The starting design was an antibody Fv set against a bacterial DUF2283 domain-containing protein, or one domain of it.

Target sequence: MKITYDPEVDVLRILFSDLPIEESDEEKPGVIFDYDRDGNIVGLEILDASVRIDNPRSVEYSIPTRSQIF

Starting design: VH: QVQLQQSGPGLVKPSQTLSLTCGISGDLSNLARSRWNWLRQSPSRGLEWLGRTALKGNSYNDYAVSMKSRITINPDTSRNQFSLQLNSVTPEDTAVYYCARAYRVGRSQGYGAFDVWGRGTLVTVSS VL: QSVLTQPPSASGTPGQRVTISCSGSSSNIGSSLVNWYQQVPGKPPKLLIYYNNNRASGVSDRFSGSKSGTSASLAISGLQSEDEADYYCEARDKSILGQVFGGGTKLTVL

Predicted structure:
């Protein structure tokens, strides 16, 4: 998964795969989803990202630790 | 190539609804990257973007803030066309109205550039 | 009253290079791609330059675009009589969430 914020054009892009885009829909104002031939999401773009996201220059990624049962 | 054919009346009375239709023909293989826009041009206001739609299913319509209360853009996927309705017109709405394709290249930024334009329809708002 | 500011006119002689400026703000040119259009009287606008500096299909390499900060520029080298037209810049403005245009520049070839 690749996340890119370009501040020169204020676009946040998330790519889930390199598969060709078959269809794109603007599901919310300025939020465009890209789909492959089978309808899977291959990426999205958030336009005017600084208006829509509090801090588009920062990402927090965490994997929660779960208790194990032996 | 994509071509746009505009139709609709050139004279509308004040307080009534301006109604235009734009037909789309030619190579429609890239509809996923295309958005369909209405614009207008007048000597006093220059070029103005009014709004856009898509011909595909769940796409969101986007309207200029100044026009939101009066404008409706309707896609018609079965006919490959889209319409403009502008309510409660005044003489300040007199302009040449254009439909245009905005084409989004790959994963590039923005909504695309207006790469195909209709011929324009002069709409006069007068009693 | 255009959101983007262009000089109302520009001129040059055949063979010269001319530039047309487009001044905006951080809410539009400073955070958006800039497109340029040519309009011959009586015809619709025609796309010349998209995404700051890319020429549209069929557009001569005499046309070039650039963007720096909140300003953009269209350059025409080797000026020809058929370049006489109106030229418009366009960008998205995030404060109004819509497309905005310059007032246009009438280019005269002397």
């Amino acid at each position: 998964m690749k996340i890119t914020y370009d501040p020169e054009v204020d676009v946040l892009r998330i790519l889930f795969s390199d598969l060709p885009i078959e269809e794109s829909d603007e599901e919310k104002p300025g939020v465009i989803f890209d789909y492959d031939r089978d309808g899977n999401i291959v990426g999205l773009e958030i336009l005017d990202a600084s208006v829509r996201i509090d801090n588009p220059r920062s990402v927090e990624y965490s994997i929660p630790t779960r208790s194990q049962i032996f | 190539q994509v071509q746009l054919q505009q139709s609709g009346p050139g004279l509308v009375k004040p307080s009534q609804t301006l109604s235009l239709t734009c037909g789309i023909s030619g190579d429609l293989s890239n509809l996923a990257r295309s958005r369909w826009n209405w614009l207008r041009q007048s000597p006093s206001r220059g070029l103005e973007w009014l709004g856009r739609t898509a011909l595909k299913g769940n796409s969101y319509n986007d309207y200029a803030v100044s026009m939101k209360s009066r404008i409706t853009i309707n896609p018609d996927t079965s006919r490959n066309q889209f319409s403009l309705q502008l309510n409660s017109v005044t003489p300040e709405d007199t302009a040449v109205y254009y439909c245009a394709r905005a084409y989004r290249v790959g994963r590039s930024q923005g909504y695309g550039a207006f790469d195909v334009w209709g011929r324009g329809t002069l709409v006069t708002v007068s009693s | 009253q255009s959101v983007l500011t262009q000089p109302p006119s520009a001129s040059g002689t055949p063979g010269q290079r001319v530039t047309i400026s487009c001044s905006g703000s951080s809410s539009n040119i400073g955070s958006s791609l800039v497109n340029w259009y040519q309009q011959v009287p009586g015809k619709p606008p025609k796309l010349l330059i998209y995404y700051n500096n890319n020429r549209a299909s069929g557009v001569s390499d005499r046309f070039s675009g650039s963007k720096s900060g909140t300003s953009a520029s269209l350059a025409i080298s080797g000026l020809q009589s058929e370049d006489e037209a109106d030229y418009y810049c366009e960008a998205r403005d995030k404060s109004i969430l819509g497309q905005v245009f310059g007032g246009g520049t009438k280019l005269t070839v002397l």

No affinities were measured: every structure and outcome described here is a prediction. Numbering is sequential along each chain rather than by an antibody scheme; residues marked VH or VL belong to the binder, and all others to the target.

The Fv sat on a largely acidic surface. CDR-H1 and CDR-H2 lay along the target strand from Glu23 to Lys28, while CDR-H3 reached Arg13, Ile21, Ile32 and Leu47, with VH Arg104 forming salt bridges to Asp34 and Glu45. On the other side, VL Leu33 rested on Val9, VL Arg92 paired with Asp48, and VL Lys94 paired with Asp10. This design was the first reference, the best so far, on which each trial was built and against which it was compared.

The first trial, VH R52G with VL L97Y, ranked worse. VH Arg52 had only grazed Glu26, and VL Leu97 had lain against Asp48. Glycine removed a positive charge near an acidic strand and tyrosine added bulk, but the variant could not be placed reliably, leaving the cause open.

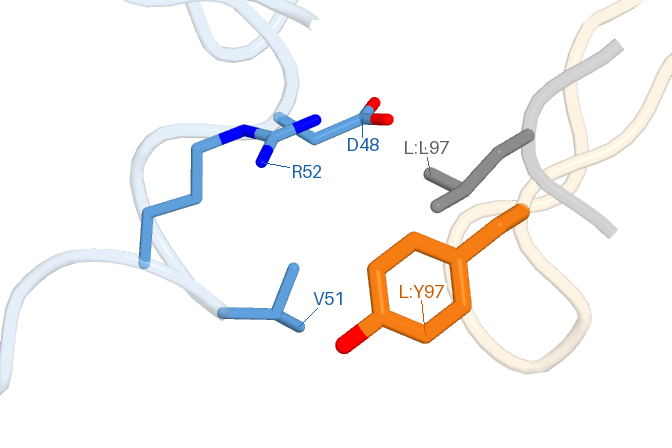
VL L97Y near target Asp48, Val51 and Arg52, with the old side chain gray, the new one orange and target residues blue. The close-ups each come from a single predicted structure, whose polar contacts are dashed; a bond that most other predictions lack is treated as absent in the text.

VH R35K/Q109R gave a large predicted gain and became the reference. In CDR-H1, VH Arg35 had hydrogen-bonded to the Ser24 backbone; lysine instead formed a salt bridge with Asp25, lay against Glu26 and bonded to its backbone. VH 109 stayed peripheral, moving from the edge of Glu45 to that of Val9. Elsewhere, VH Ala32 gained contact with Asp25 and VH Arg104 lost its salt bridges. The compact lysine plausibly fitted the acidic strand better, although the added charge at VH 109 may also have helped.

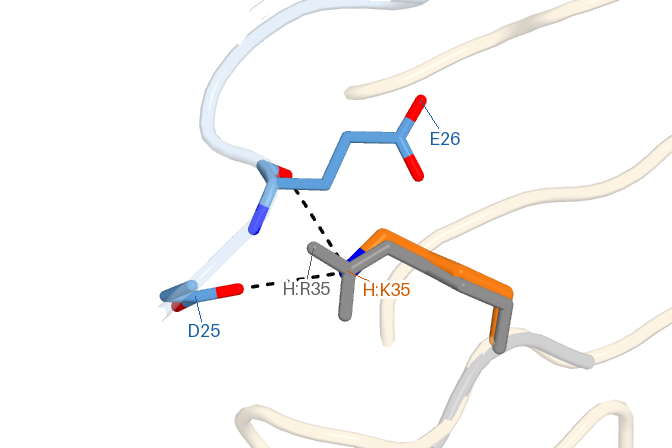
VH R35K beside target Asp25 and Glu26, with the old binder laid onto the new pose.

With VL K94A/L97F, the design fell far behind in the prediction, and no dependable pose emerged. In CDR-L3, VL Lys94 had paired with Asp10 while resting against Asp48 and Val51. Alanine offers neither that charge nor that reach, though the larger ring replacing VL Leu97 beside Asp48 could not be excluded as a cause.

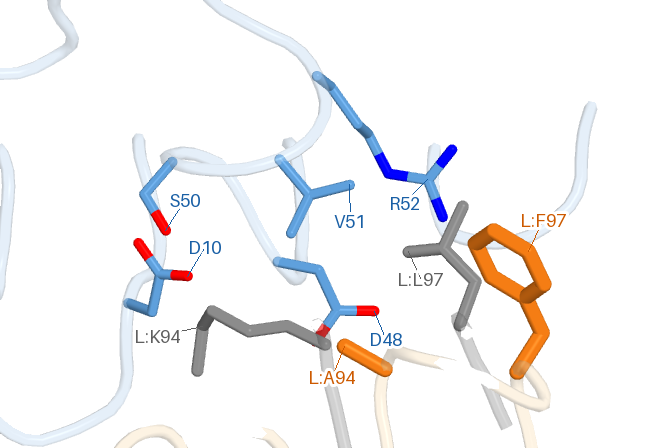
VL K94A/L97F with target Asp10, Asp48, Ser50, Val51 and Arg52.

VH A32E with VL K94D was expected to reduce affinity sharply. VH Ala32 had fitted against Glu23 and Asp25, and VL Lys94 had neutralized Asp10. Both mutations thus put a carboxylate beside target carboxylates. Repulsion is a likely explanation, although the complex was too uncertain to show it.

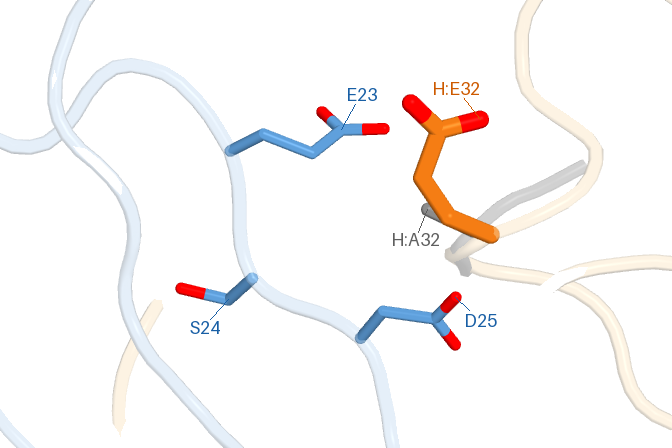
VH A32E near target Glu23, Ser24 and Asp25, with the variant laid onto the earlier design's pose.

VH Y60F with VL L97F ranked better, and both mutations were carried forward. In CDR-H2, phenylalanine gave up the tyrosine's hydrogen bond to Glu26 but kept its packing on Glu26, Lys28 and Pro29 and extended it to Glu27. VL Phe97 lay on Val51 and Arg52 of the target helix, whereas leucine had met Asp48. Both rings plausibly suited the nonpolar parts of these residues. This tolerance of VL Phe97 also pointed to VL K94A as the likelier source of the earlier loss.

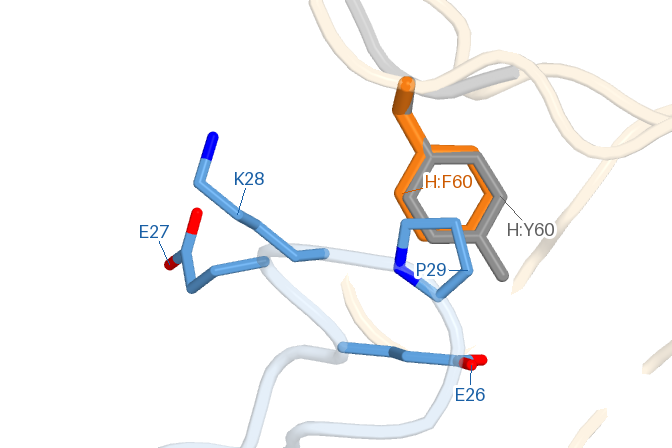
VH Y60F against target Glu26, Glu27, Lys28 and Pro29.

A further predicted gain came from VH R107Y/S108G in CDR-H3, which became the reference. VH Arg107 had bonded to the Ile21 backbone but sat close to the like charge of Arg13. Tyrosine kept the packing on Arg13 and Ile21, without that repulsion, and added Ser24. Glycine lost the serine's hydrogen bond to Arg13 while retaining the backbone bond to Glu45, and VH Arg104 gained a bond to Ser24. Charge relief or greater backbone freedom could each have contributed.

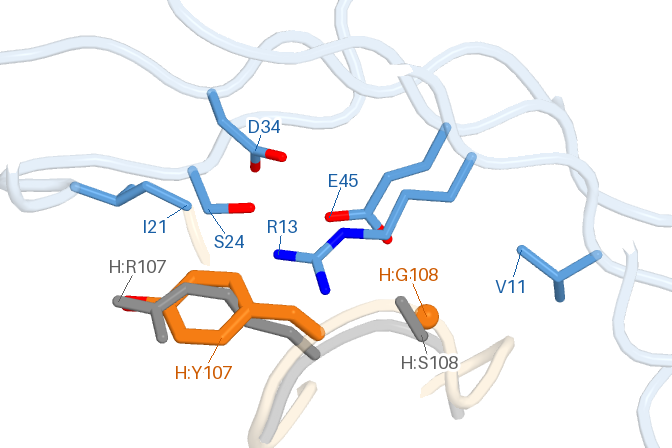
VH R107Y/S108G among target Val11, Arg13, Ile21, Ser24, Asp34 and Glu45.

The VH R52H/R104M variant was predicted to bind far worse. VH Arg52 had by now formed a salt bridge with Glu26, whereas histidine made no stable contact. Methionine preserved the packing of VH Arg104 on Ile32 but not its hydrogen bonds to Ser24. VH Lys35 also switched its salt bridge from Asp25 to Glu26, and new bridges from VH Arg33 to Asp34 and Glu45 evidently did not compensate.

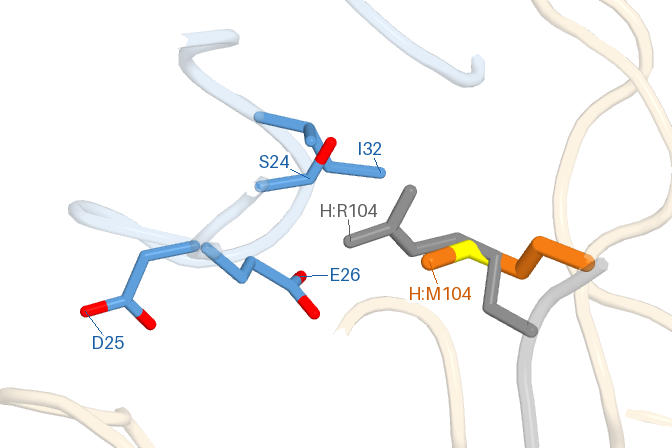
VH R104M with target Ser24, Asp25, Glu26 and Ile32.

Combining VH G110R with VL S32R produced a large predicted loss. VH Gly110 had skimmed Val11 and Leu47, and VL Ser32 had made a backbone-to-backbone hydrogen bond with Glu8. No reliable pose was found, but long side chains may have crowded these close approaches despite their complementary charge.

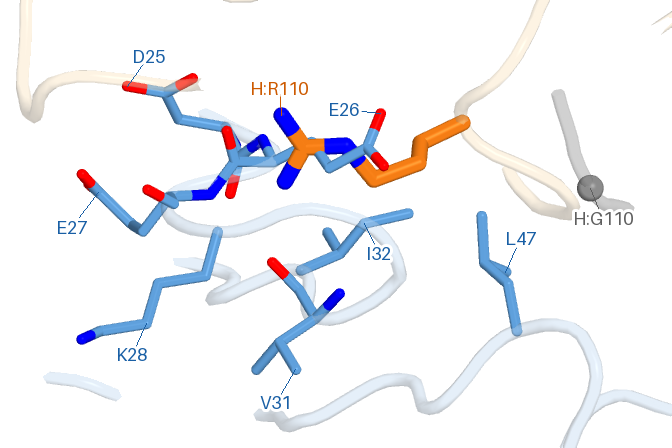
VH G110R near target Asp25 to Lys28, Val31, Ile32 and Leu47, with the variant laid onto the earlier design's pose.

VH R33N/R52Y came out far behind in the prediction. At VH 33, arginine and asparagine alike only brushed Ser24. VH Tyr52 packed on Glu26 and hydrogen-bonded to it, but could not supply the arginine's salt bridge. As with histidine there, VH Lys35 left Asp25 to pair with Glu26, suggesting that VH Arg52 satisfied Glu26 and freed the lysine for Asp25.

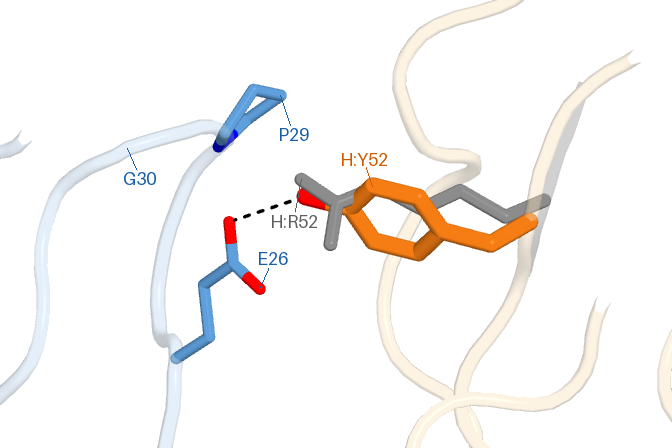
VH R52Y beside target Glu26, Pro29 and Gly30.

VH K35R/R109Q, which restored two starting residues, ranked far worse and yielded no trustworthy pose. It removed the lysine that engaged Asp25 and Glu26, along with an arginine at the margin of Val9 and Val11. This confirmed the value of the pair in the predictions without separating its members.

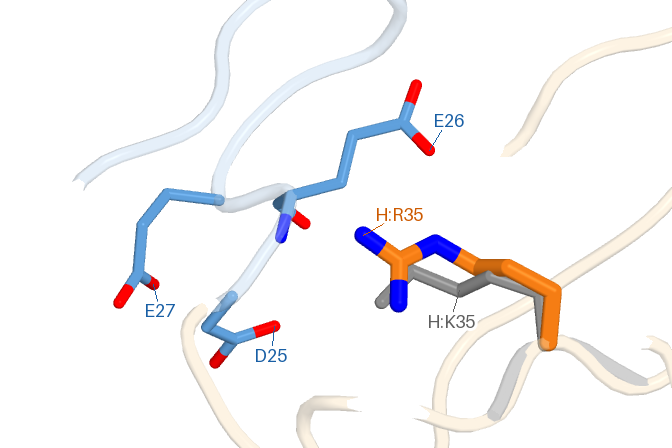
VH K35R near target Asp25, Glu26 and Glu27, with the variant laid onto the earlier design's pose.

Affinity was expected to drop steeply with VH R33K and VL R92L. The first conserved a charge that scarcely reached Ser24. The second removed a salt bridge to Asp48, as well as a like-charge approach to target Arg52. The variant's placement was uncertain, but the bridge may have been worth more than the repulsion cost.

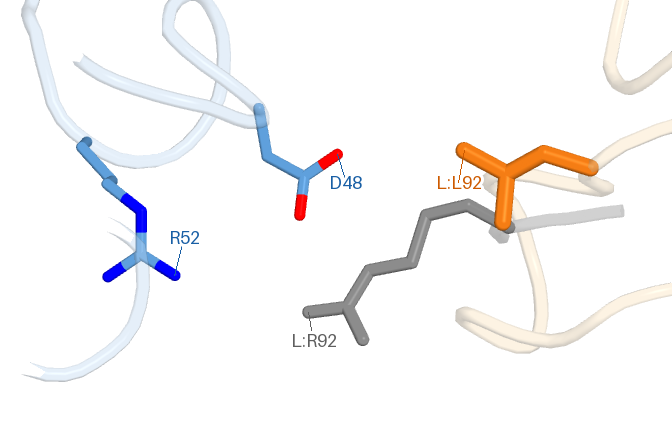
VL R92L with target Asp48 and Arg52.

Pairing VH R104S with VL G30N also brought a large predicted loss, without a credible pose. Serine was presumably too short to span Ser24 and Ile32 as VH Arg104 had. VL Gly30 had only skirted Pro7 and Glu8, though replacing it could have altered the shape of CDR-L1.

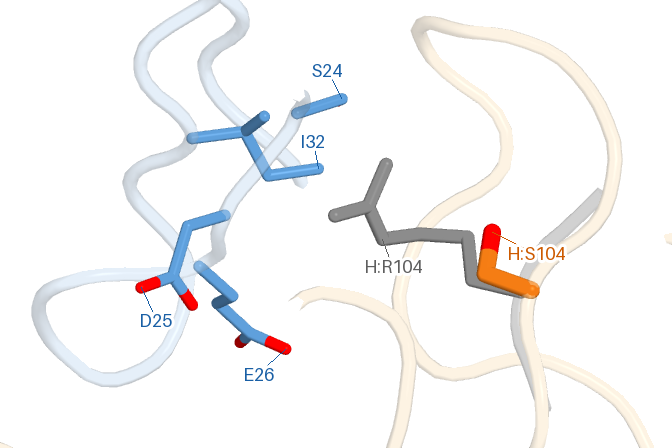
VH R104S near target Ser24, Asp25, Glu26 and Ile32, with the variant laid onto the earlier design's pose.

VH F60Y with VL K94R was predicted to bind much worse. Tyrosine stayed on Glu27, Lys28 and Pro29 but lost the packing on Glu26. VL Arg94 kept the salt bridge to Asp10 and the hydrogen bond to Ser50, yet no longer lay against Asp48 and Val51. VH Lys35 again left Asp25. Salt bridges gained elsewhere did not rescue the design, suggesting that close fit mattered as well as charge.

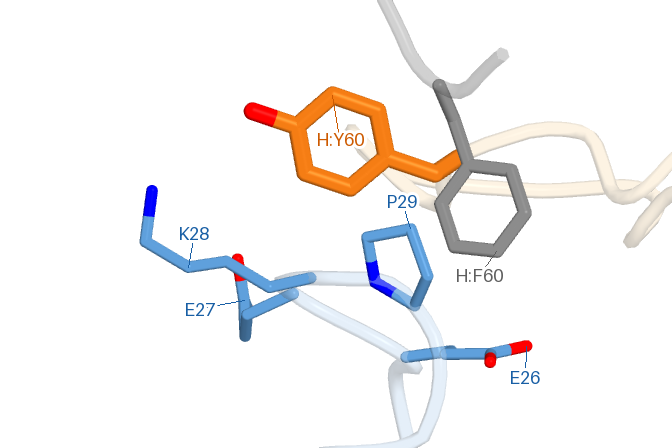
VH F60Y against target Glu26, Glu27, Lys28 and Pro29.

VH Y107L with VL F97L left predicted affinity essentially unchanged, and the reference was retained. VH Leu107 still packed on Arg13 and Ile21, though not Ser24, while VL Leu97 returned from the helix to Asp48. Unless the effects cancelled, neither position required an aromatic ring, hinting that the earlier gains owed more to VH Phe60 and to losing VH Arg107 or VH Ser108.

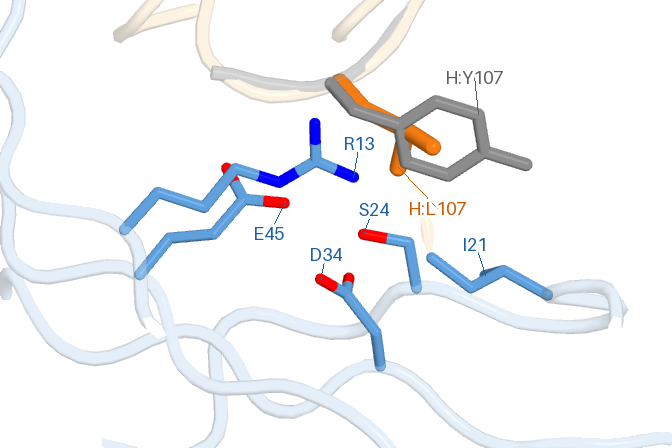
VH Y107L with target Arg13, Ile21, Ser24, Asp34 and Glu45.

Returning to two starting residues with VH F60Y/G108S ranked far worse. The mutations added hydroxyl groups to the ring lying along Glu26 to Pro29 and at the position whose backbone bonded to Glu45. No firm pose resulted, and since both residues had been accommodated together in earlier references, the contacts did not explain the size of the loss.

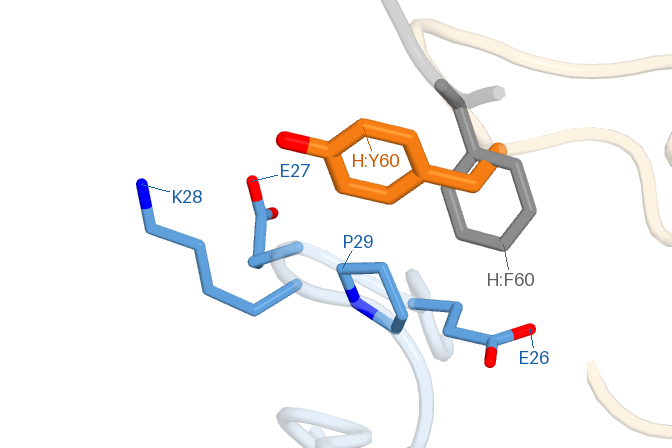
VH F60Y near target Glu26, Glu27, Lys28 and Pro29.

VH F60V with VL S31T came out far behind in the prediction, with its orientation unresolved. Valine probably could not cover Glu26 to Pro29 as phenylalanine had. However, threonine also added a branch where VL Ser31 lightly touched Pro7 to Asp10, so either mutation could have contributed.

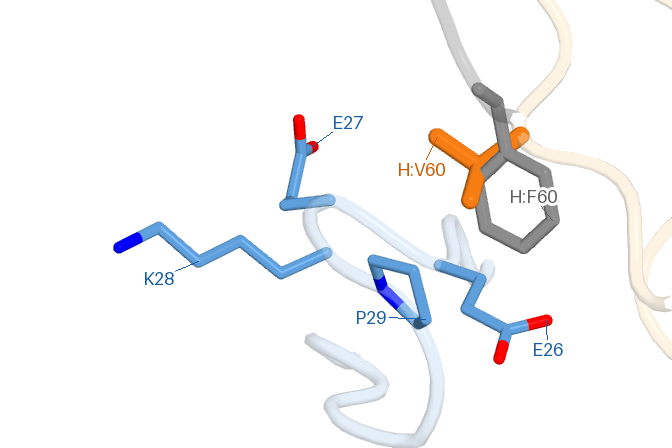
VH F60V beside target Glu26, Glu27, Lys28 and Pro29.

The best design overall was therefore that of the sixth trial, carrying VH R35K/Y60F/R107Y/S108G/Q109R and VL L97F. It ranked far better than the start, and its interface was predicted with confidence.

Final design: VH: QVQLQQSGPGLVKPSQTLSLTCGISGDLSNLARSKWNWLRQSPSRGLEWLGRTALKGNSFNDYAVSMKSRITINPDTSRNQFSLQLNSVTPEDTAVYYCARAYRVGYGRGYGAFDVWGRGTLVTVSS VL: QSVLTQPPSASGTPGQRVTISCSGSSSNIGSSLVNWYQQVPGKPPKLLIYYNNNRASGVSDRFSGSKSGTSASLAISGLQSEDEADYYCEARDKSIFGQVFGGGTKLTVL

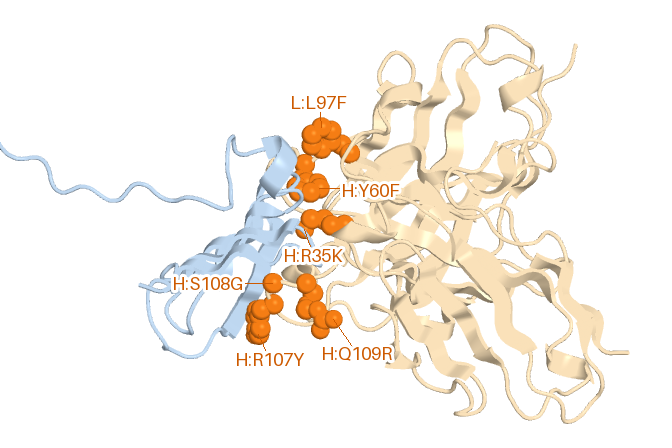
The whole final complex, with the target pale blue, the binder pale orange and side chains that differ from the start as orange spheres.

Although all mutations were tested in pairs, the predictions favored a consistent pattern: positive side chains matched to particular target acids. These were VH Lys35 at Asp25, VH Arg52 at Glu26, VH Lys56 at Glu27, VL Arg92 at Asp48 and VL Lys94 at Asp10, with lysine apparently preferable to arginine at VH 35 and VL 94. They also favored phenylalanine at VH 60 along Glu26 to Pro29, arginine at VH 104 spanning Ser24 and Ile32, and an uncharged packing residue, tyrosine or leucine, at VH 107 beside Arg13. VL 97 accepted phenylalanine or leucine, and the untested VH Tyr111 held Leu47, Asp48 and target Arg52. Small residues appeared best at VH 32, 108 and 110 and VL 30 to 32. The changes to avoid, on these predictions, were acids facing the target's acids, bulk at close approaches, and the loss of fitted salt bridges or packing, which new charge pairs elsewhere did not make good.